# Designing a minibinder for a Chloroflexota oxidoreductase

Our target was an oxidoreductase molybdopterin-binding domain-containing protein from Chloroflexota, or possibly one domain of it.

Target sequence: MQNHEHDPLRPHAHEPNPEPPHDDPTITVVAPHGETFLVTPEMLRQWPATTAHHCFIVSTGHGTSGPFDFTGVTLPDLCSALGIAPTWREAEIVSADGFGTRITREEAAPNAPIGPVVLAYACNGEPLSRRAGLVRLIVPGERDDALRQVKWVATVRFVSL

Starting minibinder: MKYKGYTLEIIEVDEDDDFRYYEISAVTKNGNEFFMYVKVPKDSDLDELFKEIEKKIRNHIDF

In silico complex, binder last:
């Protein structure tokens, strides 16, 4: 407990962000030609695991958190597990709340300078809580605000041309 | 439009009786992008739209 004291004119409990989206961690993955797959965190845990070490989450107004080790599935390994050909140009990653980013195939390579980029289901060996995003896109090389590190990943869409 | 040094593009993409729906796209100073889909009441002003944009960003850049 930090704060501690009760002051009705300073509602500490209301400083945290709004309620997270619903608690369904199921991800819709869309292949370049439109085939869809439903992917759960349980399925992610059964596929090859990659850990991104010494990650920080930078947040203007809340400071920098970390270091963390995030464990998840890389986008190439996700594609391999689902049988999606490695011909896509970018992946569009969208949260249940509509926030999103795009990751190029070059960025998604496990050895990319900003990598390894992972759809993370665990932080320091523990499952991600609902507040922490359930499944979160981790972009280790992002050192400004964590604007690409999408929480509550709900859609991953692979785009070719 | 700028947000923390990023250029924002704001496009109204749909509208119904009660809401306007926006796609906001941004490119960071390193050329990386983020975007969001935002719904606001139809009579919302620009300040209310920016409050929703900032709220959504804050939700994602926290741990």
């Amino acid at each position: 407990m930090q704060n501690h004291e009760h002051d009705p004119l300073r509602p500490h409990a209301h400083e945290p962000n709004p309620e997270p989206p619903h608690d369904d961690p199921t991800i819709t993955v869309v292949a370049p030609h439109g085939e869809t797959f439903l992917v759960t965190p349980e399925m992610l845990r059964q596929w090859p695991a990659t850990t991104a070490h010494h990650c920080f989450i930078v947040s203007t107004g809340h400071g920098t958190s970390g270091p963390f080790d995030f464990t998840g599935v890389t986008l190439p390994d996700l594609c391999s597990a689902l049988g999606i050909a490695p011909t896509w140009r970018e992946a569009e990653i969208v949260s249940a709340d509509g926030f999103g980013t795009r990751i190029t195939r070059e960025e998604a390579a496990p050895n990319a300078p900003i990598g390894p980029v992972v759809l993370a289901y665990a932080c320091n060996g523990e499952p991600l809580s609902r507040r922490a995003g359930l499944v979160r896109l981790i972009v280790p090389g992002e050192r400004d605000d964590a604007l690409r590190q999408v929480k509550w990943v709900a859609t991953v869409r692979f785009v070719s041309l | 439009m700028k947000y923390k040094g990023y250029t924002l593009e704001i496009i109204e993409v749909d509208e119904d009786d009660d809401f306007r729906y926006y796609e906001i796209s941004a490119v960071t100073k390193n050329g990386n992008e983020f975007f969001m889909y935002v719904k606001v009441p139809k009579d919302s002003d620009l300040d209310e739209l920016f409050k929703e944009i900032e709220k959504k960003i804050r939700n994602h850049i926290d741990f």

Every structure and every effect on binding described here was computed rather than measured.

## S25->E

We begin on the binder's third strand with S25->E, whose predicted effect was positive. The serine had made no lasting contact with the target. Glutamate, longer and negatively charged, reached target R102 and formed a salt bridge, which probably explains the gain. The binder also shifted, and its N30 picked up a hydrogen bond to target D144. This variant became the working design.

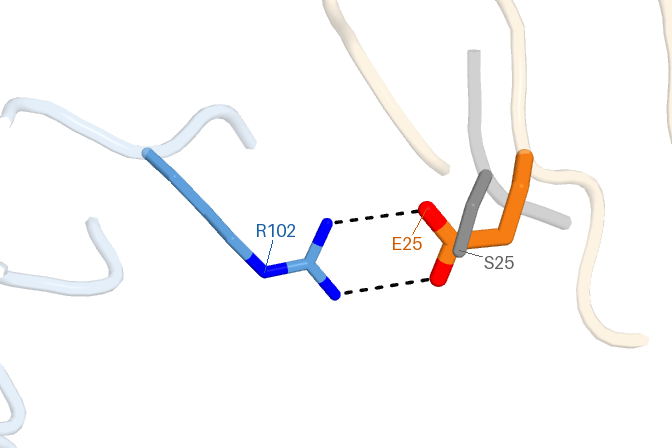
S25->E beside target R102, with the old side chain gray, the new one orange and the target blue. Dashes in these pictures mark polar contacts in a single prediction; some don't hold up in repeat predictions, and the text doesn't count them.

## D18->E

D18->E, in a binder loop, had an essentially neutral predicted effect. The substitution kept the charge and lengthened the side chain by one carbon, but neither residue engaged the target consistently. The working design kept D18.

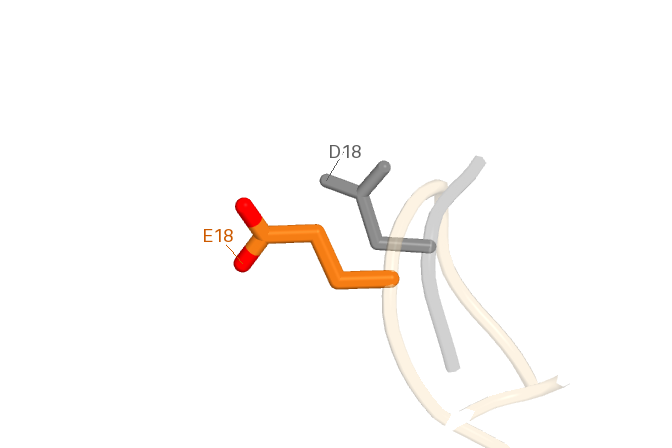
D18->E, with no target residue near enough to draw.

## P41->L/D43->G/K56->I

For P41->L/D43->G/K56->I, the predicted effect was negative. On the binder's helix, K56 had donated a hydrogen bond to the backbone of target D97; isoleucine instead rested against target F99. Binder T28 gained a hydrogen bond to target D144.

Position 41, on the fourth strand, and position 43, in a loop, had no regular target partner before or after. Removing a proline and adding a glycine can loosen a backbone, but we cannot say which substitution was responsible. The variant was dropped.

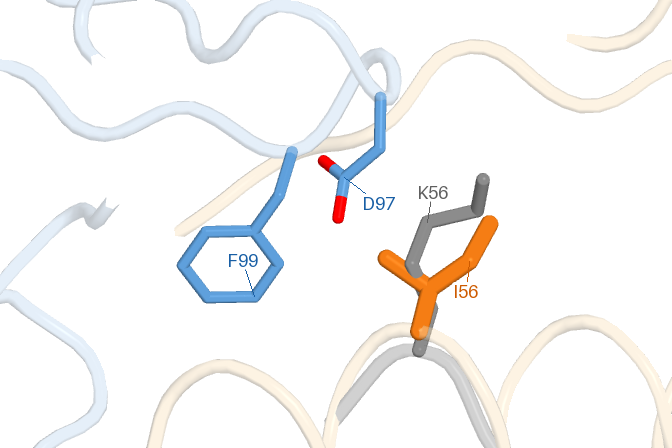
K56->I with target D97 and F99.

## F34->K

On the fourth strand, F34->K had a strongly negative predicted effect. The phenylalanine had nestled against target F99 and L147, a hydrophobic patch. Lysine left that patch for a salt bridge with target E142, which also brought it near the like charge of target R148. The binder moved, losing the links from its E25 to target R102 and its N30 to target D144. The new ion pair apparently could not replace a well-seated ring, and F34 stayed.

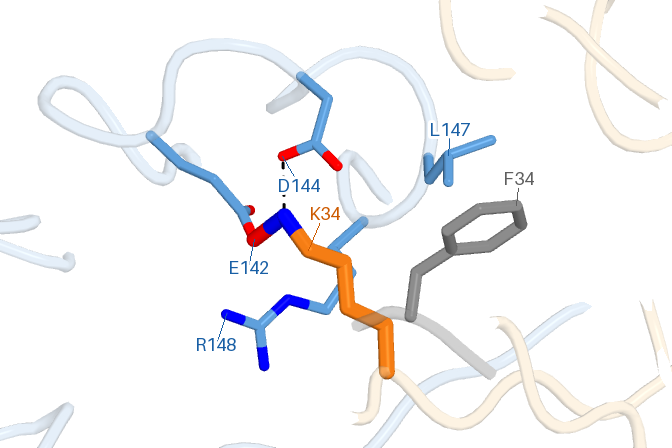
F34->K with target E142, D144, L147 and R148, the old binder overlaid on the new pose.

## N30->F/F35->H/F63->S

The prediction for N30->F/F35->H/F63->S was sharply negative. In the binder's loop, F30 still touched target D144 but could not offer asparagine's hydrogen bond. On the fourth strand, H35 kept the backbone pairing with target G100 and added a hydrogen bond to target E92, while losing contact with target V94. At the C-terminus, F63 had lain against target F68, F70 and C123, whereas serine only grazed target K151.

Lost hydrophobic contact may have outweighed the new polar bonds, though the substitutions cannot be separated. None was kept.

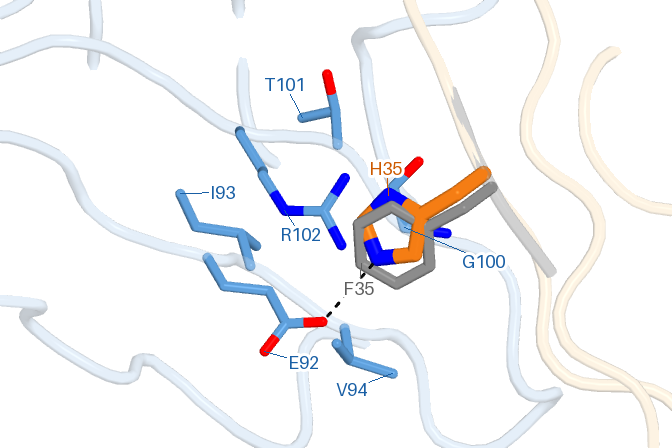
F35->H among target E92, V94, G100, T101 and R102.

## H60->Y

Now to the end of the helix, where H60->Y left the prediction about level. Histidine had sat among target D97, F99, V150, K151 and W152, hydrogen bonding to D97 and the backbone of K151. Tyrosine occupied much the same pocket and bonded to target S95 and D97. Another ring with a hydrogen-bond donor thus seemed an adequate stand-in, but the working design retained H60.

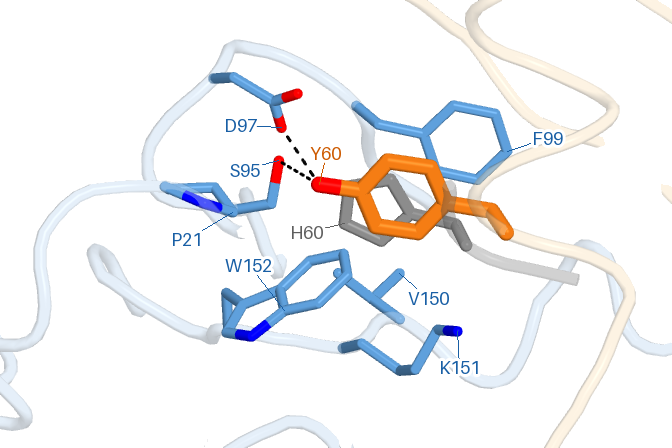
H60->Y with nearby target residues, including S95, D97, F99, K151 and W152.

## N32->T/K56->I/F63->R

Together, N32->T/K56->I/F63->R produced a positive predicted effect. On the fourth strand, threonine preserved asparagine's hydrogen bond to target D144 and its contact with target R148, and added packing against D144. On the helix, I56 again exchanged a bond to the backbone of target D97 for nonpolar contact with target F99. The terminal residue, now arginine, left target F68, F70 and C123 to lie against target H62.

The binder resettled, with its T28 bonding to target D144 and its Y37 meeting target V94. Notice that K56->I had now appeared in both a loss and a gain, so its own contribution remained unknown. All three substitutions entered the working design.

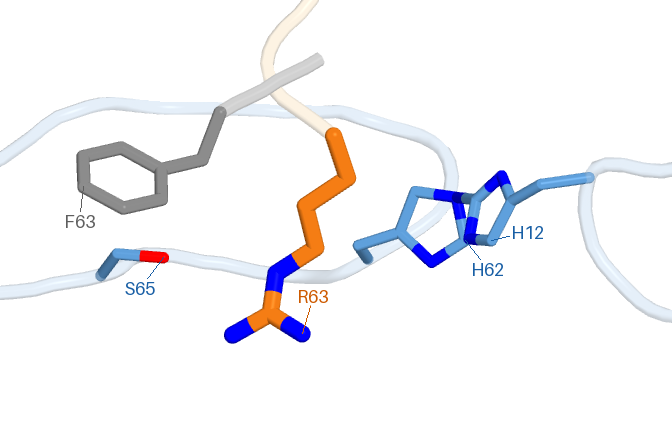
F63->R with target H12, H62 and S65, the old binder overlaid on the new pose.

## K51->E

Reversing a charge on the helix with K51->E made no appreciable predicted difference. Neither side chain held a steady contact with the target. Binder R58 and N59 came against target P18, and binder R63 against target S65, without evident benefit. The substitution was not carried forward.

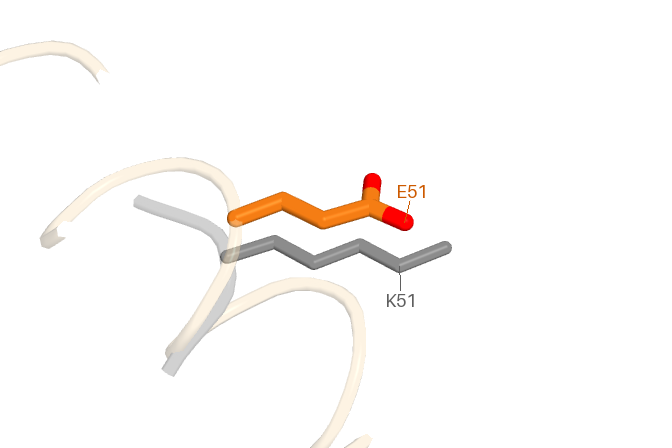
K51->E, with no target residue within drawing distance.

## E25->F/T28->R/E52->P

The variant E25->F/T28->R/E52->P came out negative in the prediction. On the third strand, F25 merely brushed target R102, where glutamate had formed a salt bridge, and binder E23 lost its own bridge to that arginine. Further along, R28 replaced threonine's hydrogen bond to target D144 with a salt bridge, while the binder shifted and its T32 let go of D144.

Position 52 had no stable target contact either way, but proline tends to disrupt a helix. That, or the lost pairing with target R102, could account for the decline. The working design stood.

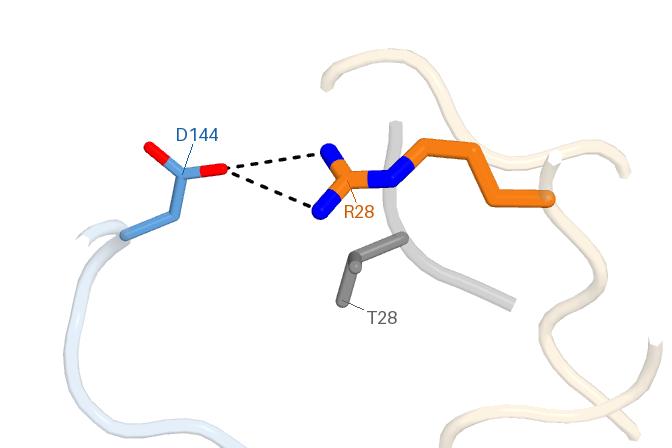
T28->R with target D144, the old binder overlaid on the new pose.

## F34->M/H60->Y/D62->E

With F34->M/H60->Y/D62->E, the predicted effect was strongly negative. The binder could no longer be placed reliably, so we know only the old contacts. Its F34 had covered target F99 and L147, its H60 had bonded to target D97, and its D62, in the tail, had formed salt bridges with target R136 and K151. Since H60->Y alone had been tolerated in an earlier design, suspicion fell on the other substitutions or on the combination. The variant was set aside.

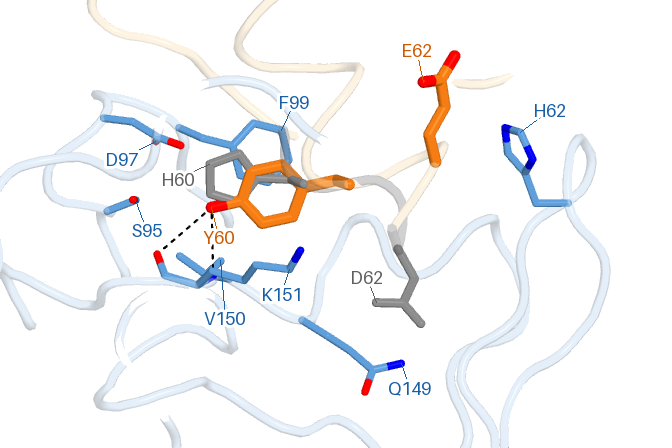
H60->Y/D62->E with target residues including H62, S95, D97, F99 and K151.

## F35->N

A large negative predicted effect followed from F35->N. This fourth-strand phenylalanine had spread across target E92, V94, G100, T101 and R102 while its backbone paired with G100. With asparagine, no dependable arrangement of the complex emerged. Asparagine can make the same backbone bonds in principle, which suggests that the broad nonpolar ring was needed to hold the strands together. F35 remained.

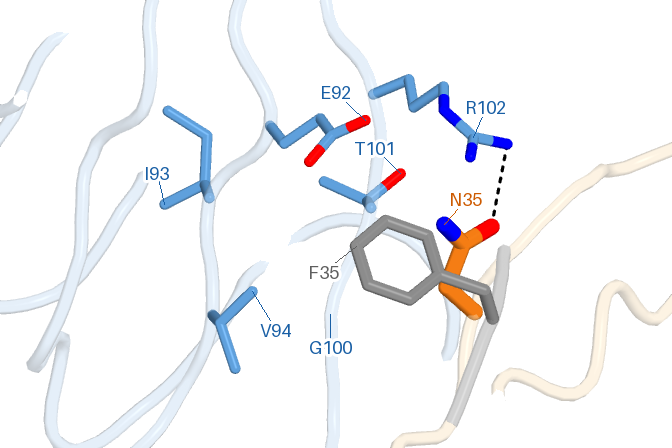
F35->N with target E92, I93, V94, G100, T101 and R102.

## E25->Y/E52->S

E25->Y/E52->S moved the prediction in the negative direction. Tyrosine on the third strand made only glancing contact with target R102, and the salt bridges from binder positions 23 and 25 disappeared. On the helix, S52 had no consistent target partner, just like E52. As with phenylalanine, a ring at position 25 seemed a poor exchange for a carboxylate, although position 52 changed on both occasions. Neither substitution was adopted.

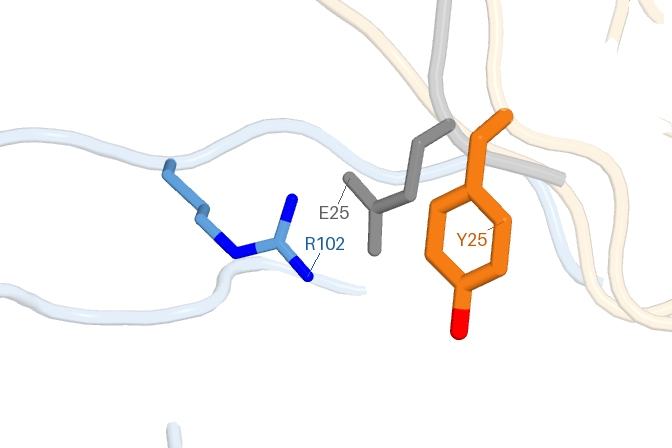
E25->Y beside target R102.

## E52->H/I56->H/R58->L

The substitutions E52->H/I56->H/R58->L all lay on the helix, and their joint predicted effect was negative. H52 made a faint new contact with target P16, and position 58 had no steady partner before or after. H56 gave up isoleucine's packing against target F99 for a hydrogen bond to the backbone of target D97. Binder F35 and Y37 also lost touch with target E92 and V94, respectively. Looser packing was a plausible cause, and the working design was unchanged.

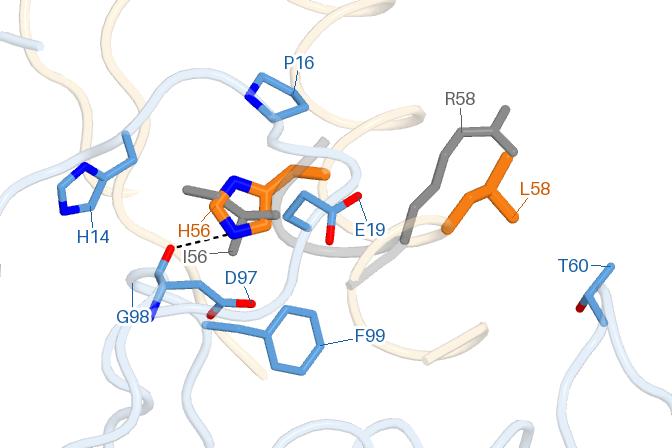
I56->H/R58->L with target residues including P16, D97, G98 and F99.

## F34->Y

F34->Y added only a hydroxyl on the fourth strand, yet the predicted effect was heavily negative. Tyrosine met target F99 and L147 just as phenylalanine had, so the contacts alone did not explain the result. The binder did shift, perhaps because a polar tip was hard to accommodate at this hydrophobic patch. Phenylalanine stayed.

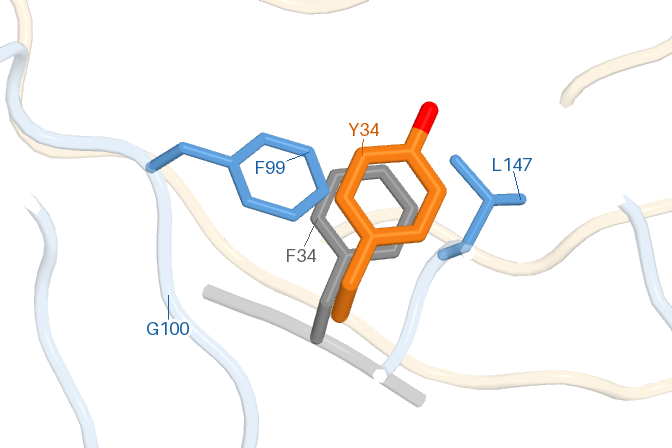
F34->Y with target F99, G100 and L147.

## E33->W

One position earlier on that strand, E33->W was strongly negative in the prediction. Glutamate and tryptophan each only skimmed target T101, and the contacts offered no explanation. A residue with little target contact was evidently not always free to change. The working design kept E33.

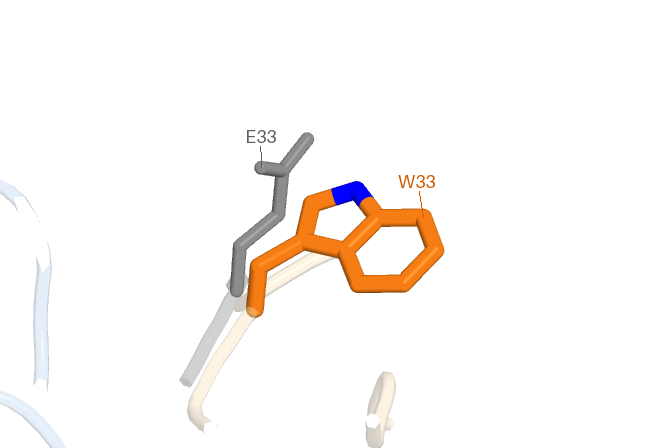
E33->W, with no target residue close enough to show.

## H60->W

Back at the end of the helix, the predicted effect of H60->W was large and negative. Tryptophan touched much the same target residues, but lacked histidine's hydrogen bonds to target D97 and the backbone of target K151. The binder moved, separating its I56 from target F99 and its N59 from target K151 and W152.

Compare tyrosine, which had kept a bond to target D97 and was tolerated. The bulkier indole probably could not both fit and aim its donor at that aspartate. H60 was retained.

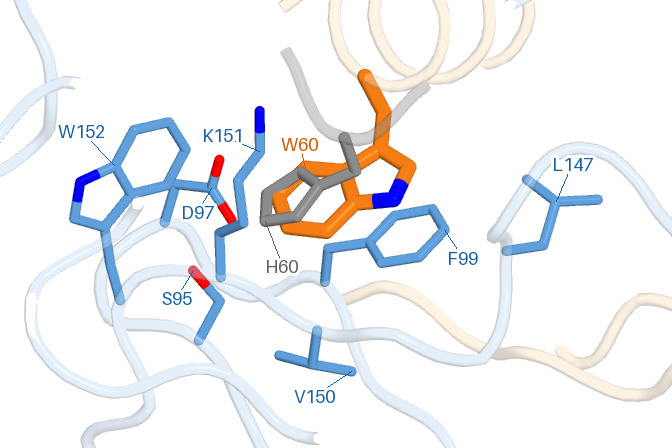
H60->W among target S95, D97, F99, L147, V150, K151 and W152.

## F35->Y/E52->N/R63->N

For F35->Y/E52->N/R63->N, the computed outcome was strongly negative. Y35 preserved the strand pairing with target G100 and most of phenylalanine's packing, but no longer met target E92. At the C-terminus, N63 lost arginine's contact with target H62 and scarcely reached target K151. Helix position 52 remained without a steady partner. These modest differences did not clearly explain so large a drop, and no substitution could be singled out. The variant was discarded.

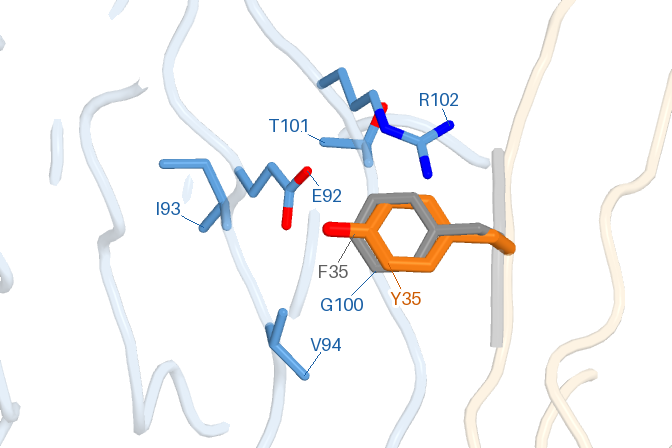
F35->Y with target E92, V94, G100, T101 and R102.

## M36->S/E52->I

The pair M36->S/E52->I had a deeply negative predicted effect. On the fourth strand, serine still touched target F99, though it has far less nonpolar surface than methionine. On the helix, neither E52 nor I52 engaged the target. The binder shifted, and its F35 lost contact with target E92. Thinner packing around target F99 or a less stable binder fold might have been responsible, but neither substitution was tested alone. Both were left behind.

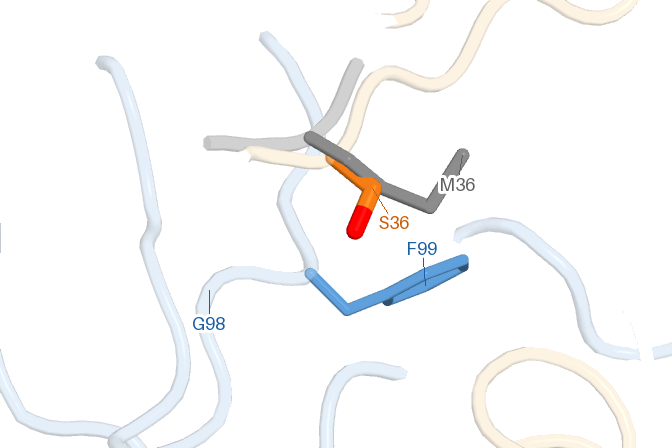
M36->S with target G98 and F99.

## N30->R/D62->G

For N30->R/D62->G, both in binder loops, the predicted effect was positive. R30 stayed against target D144 without asparagine's hydrogen bond; its charge may have suited that acidic neighbor, although no salt bridge appeared. In the tail, D62 had touched target I57 and formed salt bridges with target R136 and K151. Glycine gave these up and bonded backbone to backbone with target D145, while the backbone of binder R63 gained a hydrogen bond to target R136.

Glycine's flexibility may have let the tail settle more comfortably, but the credit belongs to the pair. Both joined the working design.

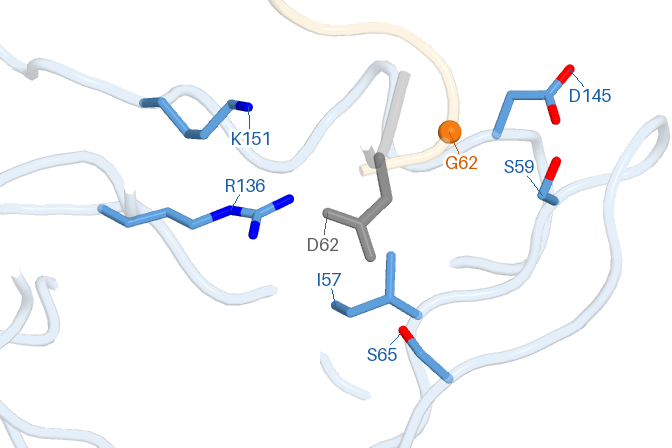
D62->G with target I57, S59, S65, R136, D145 and K151.

## S25->E/N30->R/N32->T/K56->I/D62->G/F63->R

That variant was the best overall. Relative to the start, its accumulated substitutions had a strongly positive predicted effect, and its interface was modelled with confidence.

Final minibinder: MKYKGYTLEIIEVDEDDDFRYYEIEAVTKRGTEFFMYVKVPKDSDLDELFKEIEKIIRNHIGR

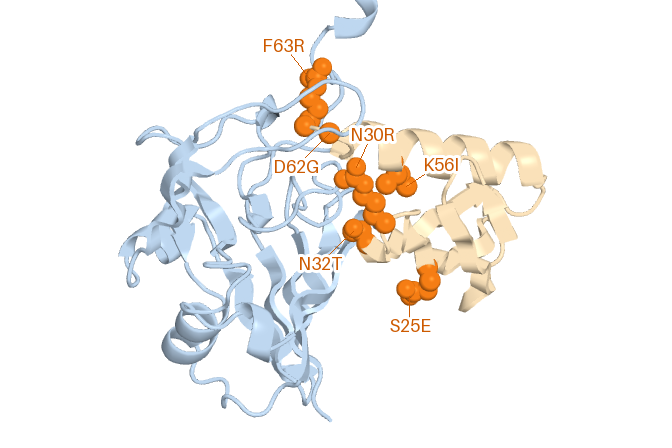
The whole final complex, with the target pale blue, the binder pale orange and the side chains that differ from the start as orange spheres.

So what did this target want from a binder? The predictions favored a strand paired with the target's backbone, through binder F35 to target G100 and binder Y37 to target G98, with hydrophobic side chains alongside. They favored phenylalanine at binder position 34, against target F99 and L147, and at position 35, across target V94 and R102. Every variant that replaced either ring fared much worse, even with tyrosine. Binder M36 and I56 added nonpolar cover over target F99, though neither was varied alone.

At binder position 60, the predictions favored a ring that hydrogen bonded to target D97, with histidine or tyrosine serving. Around this center, they favored glutamate at position 25, facing target R102. Less certainly, because the evidence came from combinations, they favored binder T32 and R30 near target D144, and a tail ending in G62 and R63 that bonded through its backbone.

The predictions argued against charge or a hydroxyl at binder position 34, a small polar residue at 35, and tryptophan at 33 or 60. They also cautioned against trading the acid at 25 for an aromatic ring, or shrinking the methionine at 36.